# Antibody substitutions against a helix-turn-helix domain-containing protein from Acetobacteraceae

Target sequence: MMLIPTPADIECAAARQGQSIGDVCKRAGVARSTFQRWKSGETSPTISVLTKLVKALGENNETPDPNSEAA

Starting antibody Fv, numbered sequentially along each chain: VH: DVQLQESGPGLVKPSQSLSLTCTVTGYSITSGFAYNWIRQFPGNKLEWMGYIYLDGATSYNPSLKSRISITRDTSKNQFFLQLNSVTTEDTATYYCAIAILKTSYWGQGTLVTVSA VL: DIVLTQSPTIMSVSPGEKVTLTCSASSSISEDQLYWYQQKPGSSPKVWIYSASNLASGVPARFSGSGSGTSYSLTISSMEAEDAASYFCLQDSTKPATFGGGTKLELK

Computed backbone of the complex, before any changes:
Amino acid sequence: MMLIPTPADIECAAARQGQSIGDVCKRAGVARSTFQRWKSGETSPTISVLTKLVKALGENNETPDPNSEAA
Amino acid sequence: DVQLQESGPGLVKPSQSLSLTCTVTGYSITSGFAYNWIRQFPGNKLEWMGYIYLDGATSYNPSLKSRISITRDTSKNQFFLQLNSVTTEDTATYYCAIAILKTSYWGQGTLVTVSA
Amino acid sequence: DIVLTQSPTIMSVSPGEKVTLTCSASSSISEDQLYWYQQKPGSSPKVWIYSASNLASGVPARFSGSGSGTSYSLTISSMEAEDAASYFCLQDSTKPATFGGGTKLELK
Repeated sequence: MMLIPTPADIECAAARQGQSIGDVCKRAGVARSTFQRWKSGETSPTISVLTKLVKALGENNETPDPNSEAA
Repeated sequence: DVQLQESGPGLVKPSQSLSLTCTVTGYSITSGFAYNWIRQFPGNKLEWMGYIYLDGATSYNPSLKSRISITRDTSKNQFFLQLNSVTTEDTATYYCAIAILKTSYWGQGTLVTVSA
Repeated sequence: DIVLTQSPTIMSVSPGEKVTLTCSASSSISEDQLYWYQQKPGSSPKVWIYSASNLASGVPARFSGSGSGTSYSLTISSMEAEDAASYFCLQDSTKPATFGGGTKLELK
């Protein structure tokens, strides 16, 4: 994972969060058909599409730091 | 502006553990996809060691799997490398790196020498 | 593991000459996950070409990349002094991610 995630990387991250790729796409504002064309090799994603997908995965995976002190 | 900086001891004795910190500024480590450790041996050979994903899951090079641990502290915007049971063959320059789409950001590297 | 072979280890090229660097994979990989890095002494590696053929930001147009399957190349149409560096290929198609051994490109 040195530079560009693959469609499989996005799907695996979604699965680790207990979400479907459809849920991630909806939260990212990316059409599911856009992801499917990328996955099939028909298209390559834009930087905007990748940024939106990664941001959507990041928004859902945040957990409280177990060592945080309450204010 | 995204910057990465490796820190930790430059000298480690054989059989001990190597521990390094990557401090990231200008970018949240919960916003990228994967955060890498790479090392470069004398003679310039590069080896990918492993990465930690935005969700905390890890992936390690099988050649290191029994000895390597990558962790993070999202509140400090840091991620860490621990390599156990080092030998002189682990002497290398250690880099932390992130990839943000078409761009990669690497730290400057820190030399770790394993010597009795 | 996928072994990436880069030969020769050192290549000396006169200014203005065409340069072709090769990267051979031990088994087929996706060109979308084949990268080239440039490294100058004292510096960390920099991504130079991504997805086999796309130039990273700031890379001169004299560079190009091509390939598929097990055979990939980086080409410089006309060698310049600033192009002297070590070049590494990287695949991230099949885990673990692996680098080639590198080619040191020198100005003759």

All structures and changes in binding described here are computed, not measured.

## Heavy-chain Tyr53→Phe/Leu101→Asp, light-chain Leu90→Phe

Is this mutant a weaker or stronger partner for the target than the starting design? Weaker, the prediction suggests.

In the starting design, Tyr53 in CDR-H2 rests against target Arg16, and Leu101 in CDR-H3 meets target Leu50 and Thr51. Leu90 in CDR-L3 has no lasting contact. The mutant cannot be placed reliably, so its contacts are unknown. Putting a charge against a largely nonpolar patch is one plausible cost. The starting design remains the working design.

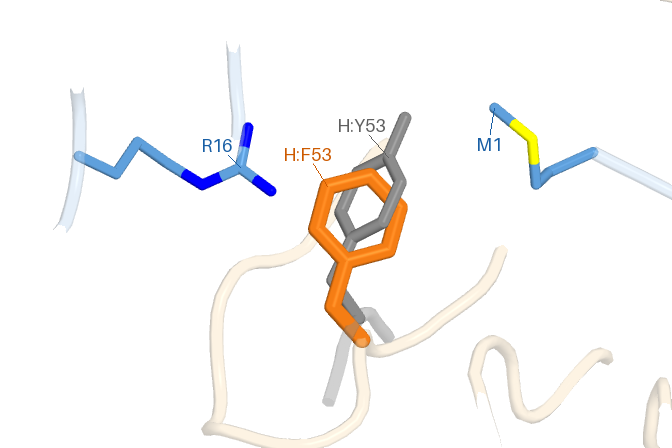
Heavy-chain Tyr53→Phe is overlaid on the earlier pose near target Met1 and Arg16, with the old side chain gray, the new one orange and target residues blue. Here and below, any dashes link polar atoms that lie close in one sampled model; the discussion ignores those that don't recur across predictions.

## Heavy-chain Thr30→Ser/Asp55→Lys/Lys102→Tyr

How would binding shift if the antibody took on these substitutions? It is predicted to stay about the same.

Asp55 in CDR-H2 gives up a salt bridge to target Arg16, and the lysine only brushes target Asn60 through Thr63. In CDR-H3, Tyr102 keeps the lysine's contact with target Ile47, adds target Ile4 and Leu50, and forms a backbone hydrogen bond with target Leu3. Ser30 loses a faint touch on target Gly58.

The pose shifts, separating heavy-chain Phe33 from target Asp9 and breaking heavy-chain Leu54's backbone hydrogen bond to target Asn61. Gains and losses may cancel, and nothing is carried forward.

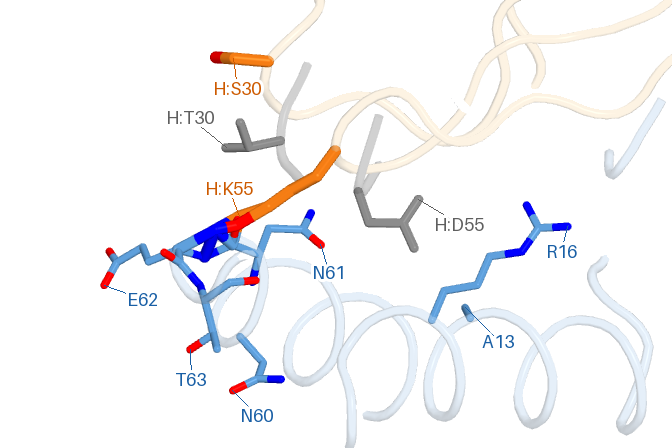
Heavy-chain Asp55→Lys/Thr30→Ser is shown with target Ala13, Arg16 and Asn60 through Thr63.

## Heavy-chain Phe33→Leu/Ala34→Pro/Tyr53→Gly

Will these substitutions let the antibody engage the target more strongly? No, less strongly, according to the model.

Phe33 in CDR-H1 spans target Pro5, Asp9, Ala13 and Val54, while its neighbor Ala34 makes no steady contact. No dependable pose emerges for the mutant. Leucine may cover less of that surface, proline may distort the loop, and glycine removes the ring beside target Arg16. The working design stands.

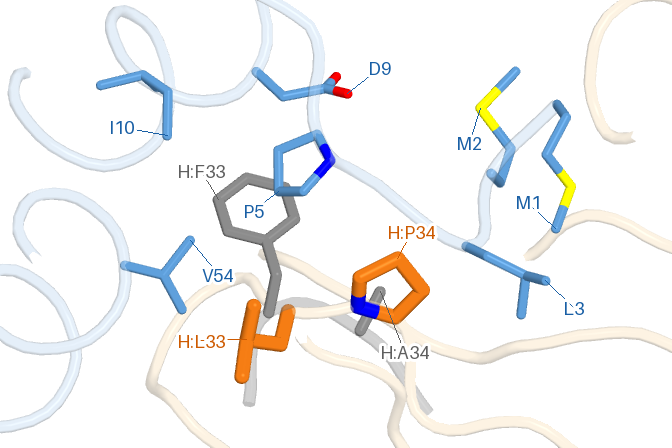
Heavy-chain Phe33→Leu/Ala34→Pro is shown with target residues including Pro5, Asp9 and Val54.

## Heavy-chain Tyr51→His/Tyr53→Gly, light-chain Leu90→Met

Does this mutant gain or lose affinity compared with the working design? It is predicted to lose affinity.

The two CDR-H2 tyrosines lie against target Met1 and Arg16, respectively. Histidine is smaller and more polar, and glycine has no side chain, so both contacts could suffer. The mutant's placement is too uncertain to check this or to reveal a role for light-chain Met90. It is set aside.

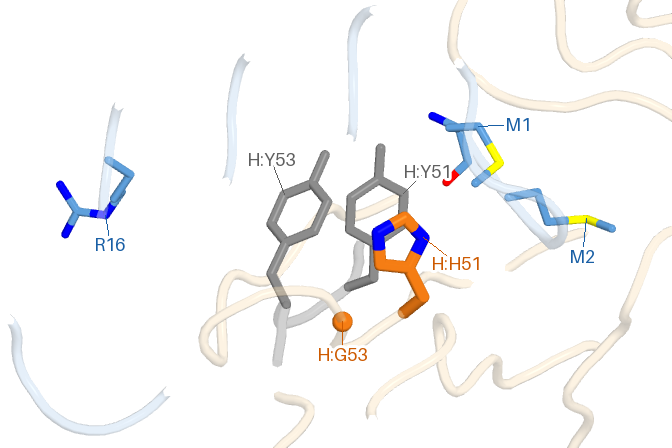
Heavy-chain Tyr51→His/Tyr53→Gly is shown with target Met1, Met2 and Arg16.

## Heavy-chain Asn36→Glu/Tyr51→Val/Tyr53→Lys

Is this mutant a weaker or stronger partner? Weaker, it appears from the model.

Asn36 in CDR-H1 grazes target Met1 and Met2. Glutamate brings a charge to those methionines, valine shortens the side chain beside target Met1, and lysine could repel target Arg16. These remain inferences, since no reliable pose is found. Every mutant replacing Tyr53 has fared worse, though always with other substitutions present. The working design is unchanged.

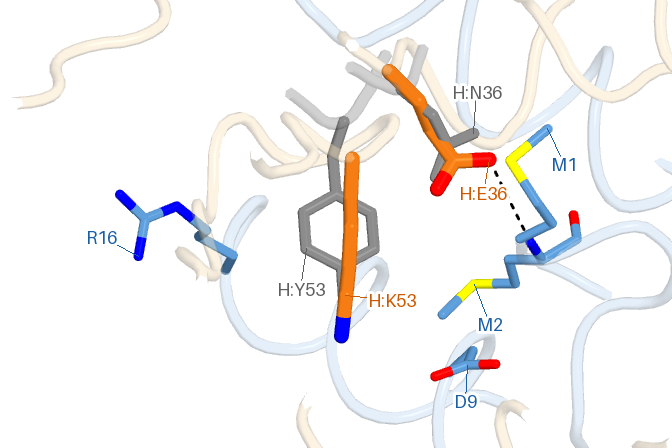
Heavy-chain Tyr53→Lys/Asn36→Glu is shown with target Met1, Met2, Asp9 and Arg16.

## Heavy-chain Thr30→Ser/Leu54→Lys, light-chain Asp32→Tyr

How would binding shift with these substitutions? It is predicted to strengthen greatly.

Like the leucine, Lys54 in CDR-H2 lies against target Leu57, but it trades the hydrogen bond to target Asn61 for one to the backbone of target Val54. Lysine suits such a spot because its long hydrocarbon stem ends in a hydrogen-bond donor. In CDR-L1, Tyr32 reaches target Ser44, where aspartate had no steady contact. Ser30 again sits clear of the target.

Elsewhere in the heavy chain, Asn36 and Leu101 gain hydrogen bonds to the backbone of target Met1 and Leu3, respectively. Tyr53 meets target Ala13, while Phe33 leaves target Asp9. No single substitution can take the credit, and all three enter the working design.

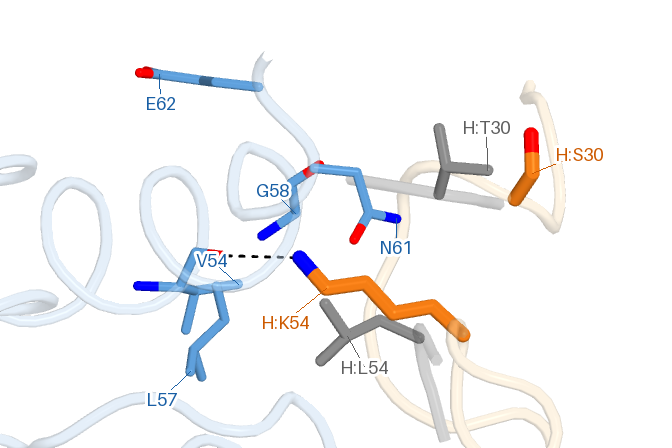
Heavy-chain Leu54→Lys/Thr30→Ser is shown with target Val54, Leu57, Gly58 and Asn61.

## Heavy-chain Asp55→Arg, light-chain Ser51→Gly/Leu90→Asn

Will these substitutions tighten the antibody's hold? No, the predicted hold is far weaker.

Arginine replaces the acidic partner of target Arg16 with a like charge. Yet lysine was tolerated here in an earlier combination, so charge reversal is an incomplete explanation. Ser51 in CDR-L2 only skims target Ile4, and Leu90 has no steady contact. With no trustworthy pose, the cause stays open, and the mutant is dropped.

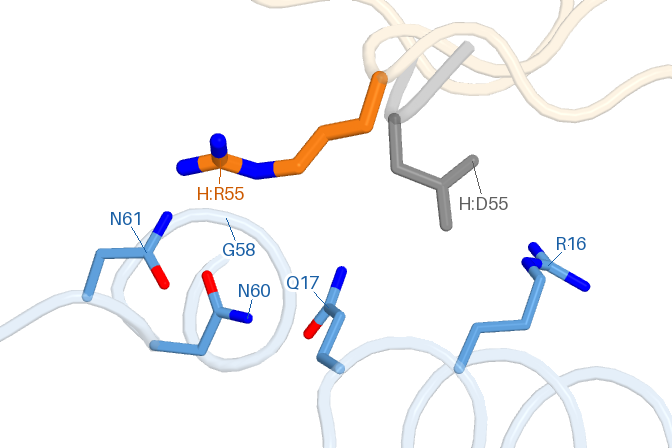
Heavy-chain Asp55→Arg is overlaid on the earlier pose near target Arg16, Gln17 and Asn61.

## Heavy-chain Tyr51→Ile, light-chain Tyr32→Met/Leu90→Lys

Does this mutant gain or lose affinity? Neither; predicted affinity is about the same.

Ile51 touches target Met1 lightly, as the tyrosine does in the working design. Flexible Met32 keeps target Ser44 and adds Pro45, while Lys90 reaches target Met1. The pose shifts, and heavy-chain Leu101 gains target Val54. However, heavy-chain Phe33 and Tyr53 lose target Pro5 and Ala13, respectively, and heavy-chain Lys54 loses its hydrogen bond. The trade seems even, and the working design stays.

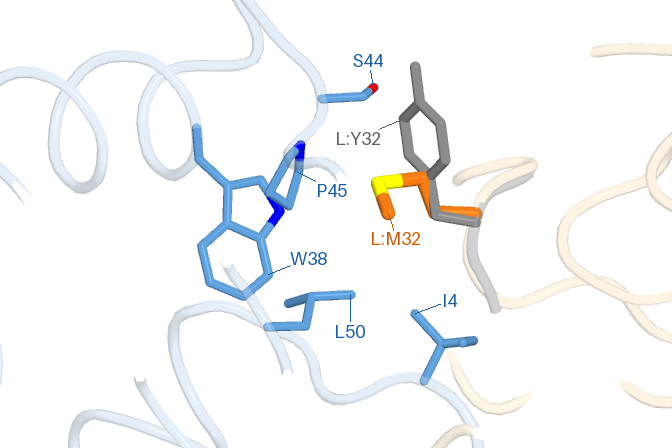
Light-chain Tyr32→Met is shown near target Trp38, Ser44 and Pro45, with the old binder overlaid on the new pose.

## Heavy-chain Lys102→Gly, light-chain Tyr32→Asp/Asp92→Gly

Is this mutant a weaker or stronger partner? Much weaker, by the prediction.

Asp92 in CDR-L3 contacts target Met1 and hydrogen-bonds to the backbone of target Met1 and Met2. Lys102 lies against target Ile47, and Tyr32 against target Ser44. The mutant has no reliable placement, but the glycines remove side chains that hold the target's N-terminus and Ile47, which may explain the loss. Asp32's share cannot be separated, and nothing is kept.

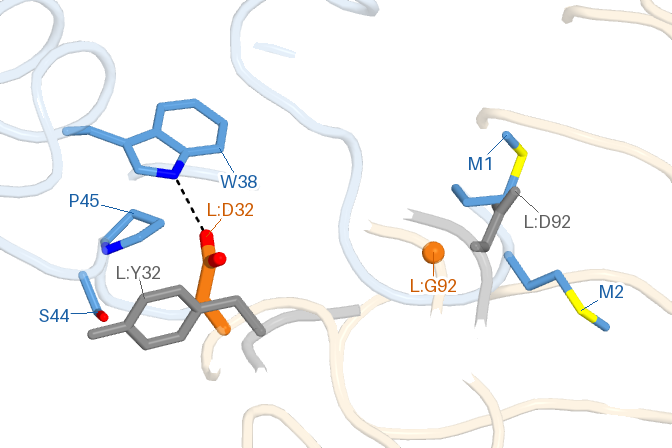
Light-chain Tyr32→Asp/Asp92→Gly is shown with target Met1, Met2, Ser44 and Pro45.

## Heavy-chain Tyr51→Asn, light-chain Leu90→Ile/Asp92→Leu

How would binding shift with these substitutions? It would likely weaken sharply, the model indicates.

Leucine is close to aspartate in size, but its side chain cannot accept hydrogen bonds from the backbone of target Met1 and Met2. Tyr51 and Leu90 have little or no contact to lose. That makes Asp92→Leu a reasonable suspect, although no dependable pose confirms it. The working design is retained.

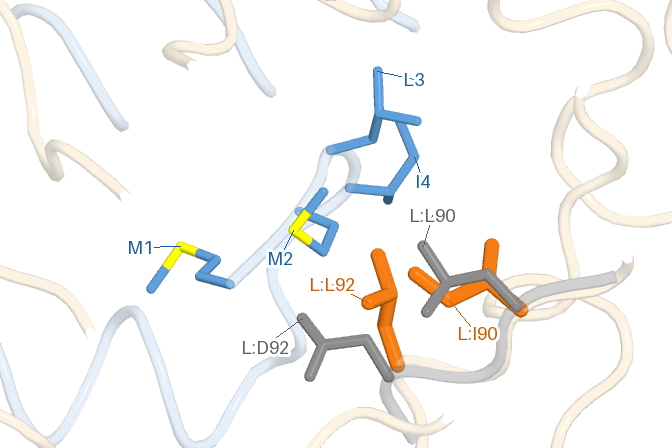
Light-chain Asp92→Leu/Leu90→Ile is overlaid on the earlier pose near target Met1 through Ile4.

## Heavy-chain Thr103→Asn, light-chain Tyr32→Arg/Lys95→Ser

Will this mutant engage the target more strongly? No, it is expected to bind less strongly.

Arg32 replaces the ring's contact with hydrogen bonds to target Ser44 and the backbone of target Thr43. Asn103 in CDR-H3 grazes target Leu3, just as threonine does. In CDR-L3, Ser95 loses the lysine's salt bridge to target Asp9, and light-chain Gln33 also loses its hydrogen bond to the backbone of target Pro5. These losses may outweigh the new bonds, and the mutant is not adopted.

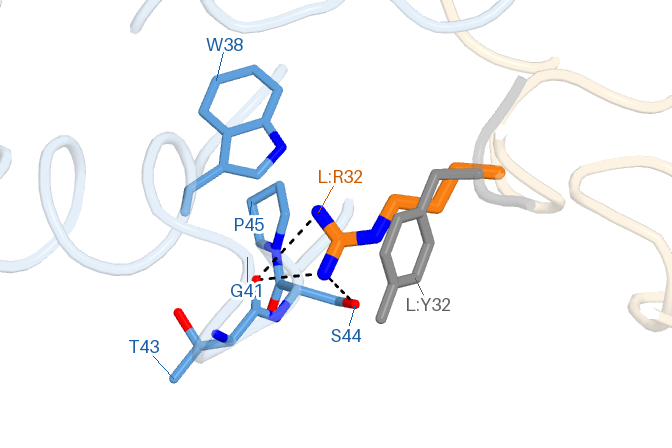
Light-chain Tyr32→Arg is shown with target Trp38, Thr43, Ser44 and Pro45.

## Heavy-chain Tyr51→Phe/Ser104→Arg, light-chain Leu90→Ala

Does this mutant gain or lose affinity? It suffers a large predicted loss.

Tyr51 only brushes target Met1, Ser104 in CDR-H3 only brushes target Leu3, and Leu90 has no lasting contact. These contacts do not explain the result, and the mutant's pose is uncertain. Bulky, charged arginine might crowd the surroundings of target Leu3. The working design stands.

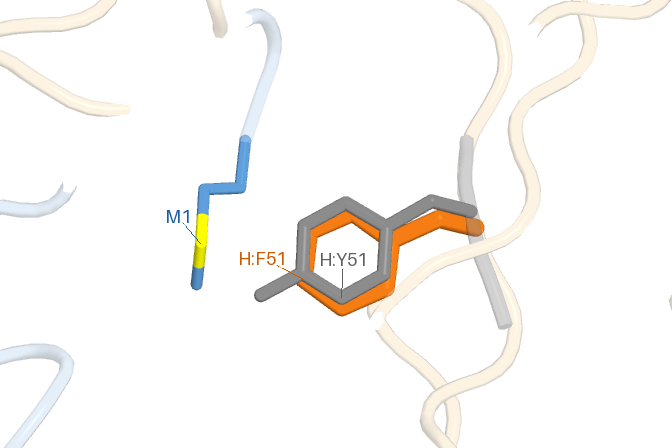
Heavy-chain Tyr51→Phe is overlaid on the earlier pose beside target Met1.

## Heavy-chain Asp55→Ser, light-chain Tyr35→His/Leu90→Phe

Is this mutant a weaker or stronger partner? Far weaker, the model suggests.

Serine cannot keep the salt bridge to target Arg16. Tyr35 in CDR-L1 lies against target Leu3 and Ile4 and hydrogen-bonds to the latter's backbone. Histidine changes that fit, while Phe90 adds bulk where leucine makes no steady contact. Without a reliable pose, the loss cannot be assigned to any one substitution. None is carried forward.

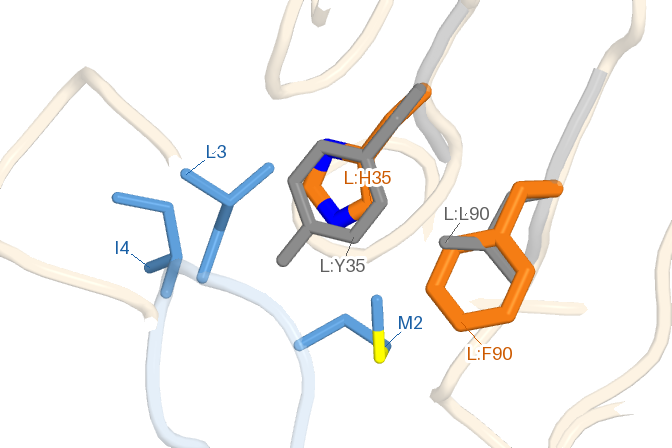
Light-chain Tyr35→His/Leu90→Phe is overlaid on the earlier pose near target Met2, Leu3 and Ile4.

## Light-chain Ser30→Asn/Tyr32→Asp/Tyr35→Asn

How would binding shift with these CDR-L1 substitutions? It is predicted to strengthen.

Asp32, the starting residue, now both touches and hydrogen-bonds to target Ser44, a natural pairing of carboxylate and hydroxyl. Asn35 keeps target Leu3 but gives up the tyrosine's contact and hydrogen bond with target Ile4. Position 30 stays out of steady contact, and light-chain Tyr50 gains target Ile47.

Smaller side chains may let this region settle differently. Since Tyr32→Asp also appeared in a much poorer mutant, the gain belongs to the combination. All three substitutions join the working design.

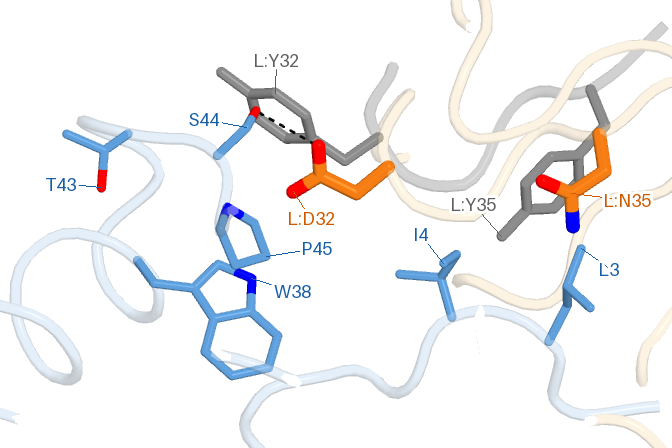
Light-chain Tyr32→Asp/Tyr35→Asn is shown with target Leu3, Ile4, Thr43 and Ser44.

## Heavy-chain Phe33→Leu/Ser104→Arg, light-chain Ser51→Gln

Will these substitutions let the antibody bind more strongly? No, far less strongly in the prediction.

Phe33 now bridges target Pro5 and Val54, which leucine may cover less well. The two serines only skim target Leu3 and Ile4, respectively, and larger replacements could crowd that strand. No dependable pose emerges. Phe33→Leu and Ser104→Arg have each appeared in another poorer mutant, but neither is tested alone. The working design is kept.

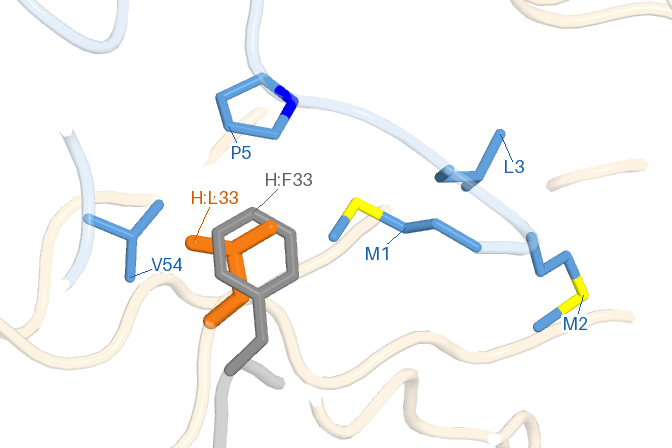
Heavy-chain Phe33→Leu is shown with target residues including Leu3, Pro5 and Val54.

## The resulting design

The best design overall carries heavy-chain Thr30→Ser/Leu54→Lys and light-chain Ser30→Asn/Tyr35→Asn, with light-chain position 32 back at aspartate. Its predicted binding is far stronger than that of the starting design, and its modelled interface is moderately confident.

Final sequence: VH: DVQLQESGPGLVKPSQSLSLTCTVTGYSISSGFAYNWIRQFPGNKLEWMGYIYKDGATSYNPSLKSRISITRDTSKNQFFLQLNSVTTEDTATYYCAIAILKTSYWGQGTLVTVSA VL: DIVLTQSPTIMSVSPGEKVTLTCSASSSINEDQLNWYQQKPGSSPKVWIYSASNLASGVPARFSGSGSGTSYSLTISSMEAEDAASYFCLQDSTKPATFGGGTKLELK

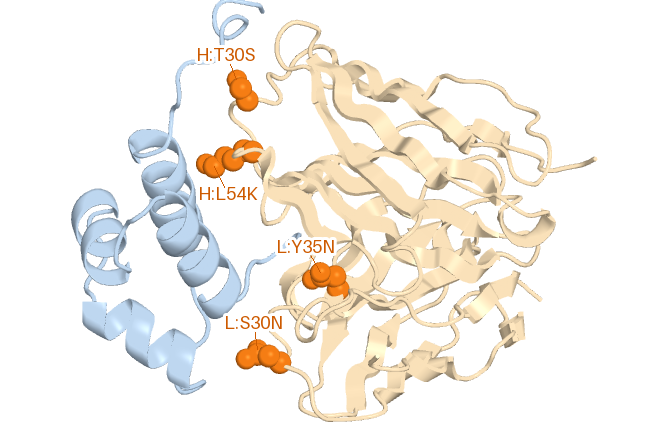
The whole final complex shows the target in pale blue, the binder in pale orange and side chains that differ from the start as orange spheres.

## What this target wants from a binder

The predictions favor enclosing the target's N-terminal stretch, Met1 through Thr6, with nonpolar contacts and backbone hydrogen bonds. Heavy-chain Ala99 and Leu101 and light-chain Asn35, Val47 and Tyr50 surround target Leu3 and Ile4. Heavy-chain Asn36, the backbone of heavy-chain Leu101 and light-chain Gln33 supply the hydrogen bonds.

Against the helices, they favor aromatic rings at heavy-chain 33 and 53, facing target Val54 and Ala13, and leucine at heavy-chain 101 for target Leu50 and Thr51. A sizeable side chain at heavy-chain 102 covers target Ile47. The preferred polar partners are heavy-chain Lys54 for the backbone of target Val54, heavy-chain Asp55 for target Arg16, and light-chain Asp32 for target Ser44, although positions 55 and 32 tolerate alternatives in some combinations.

The predictions discourage replacing heavy-chain Phe33 or Tyr53, putting a charge at heavy-chain 101, or placing arginine at heavy-chain 104. They also favor keeping light-chain Asp92 and Lys95, though neither is among the final model's main contacts. Because every mutant combines substitutions, each of these preferences is an inference.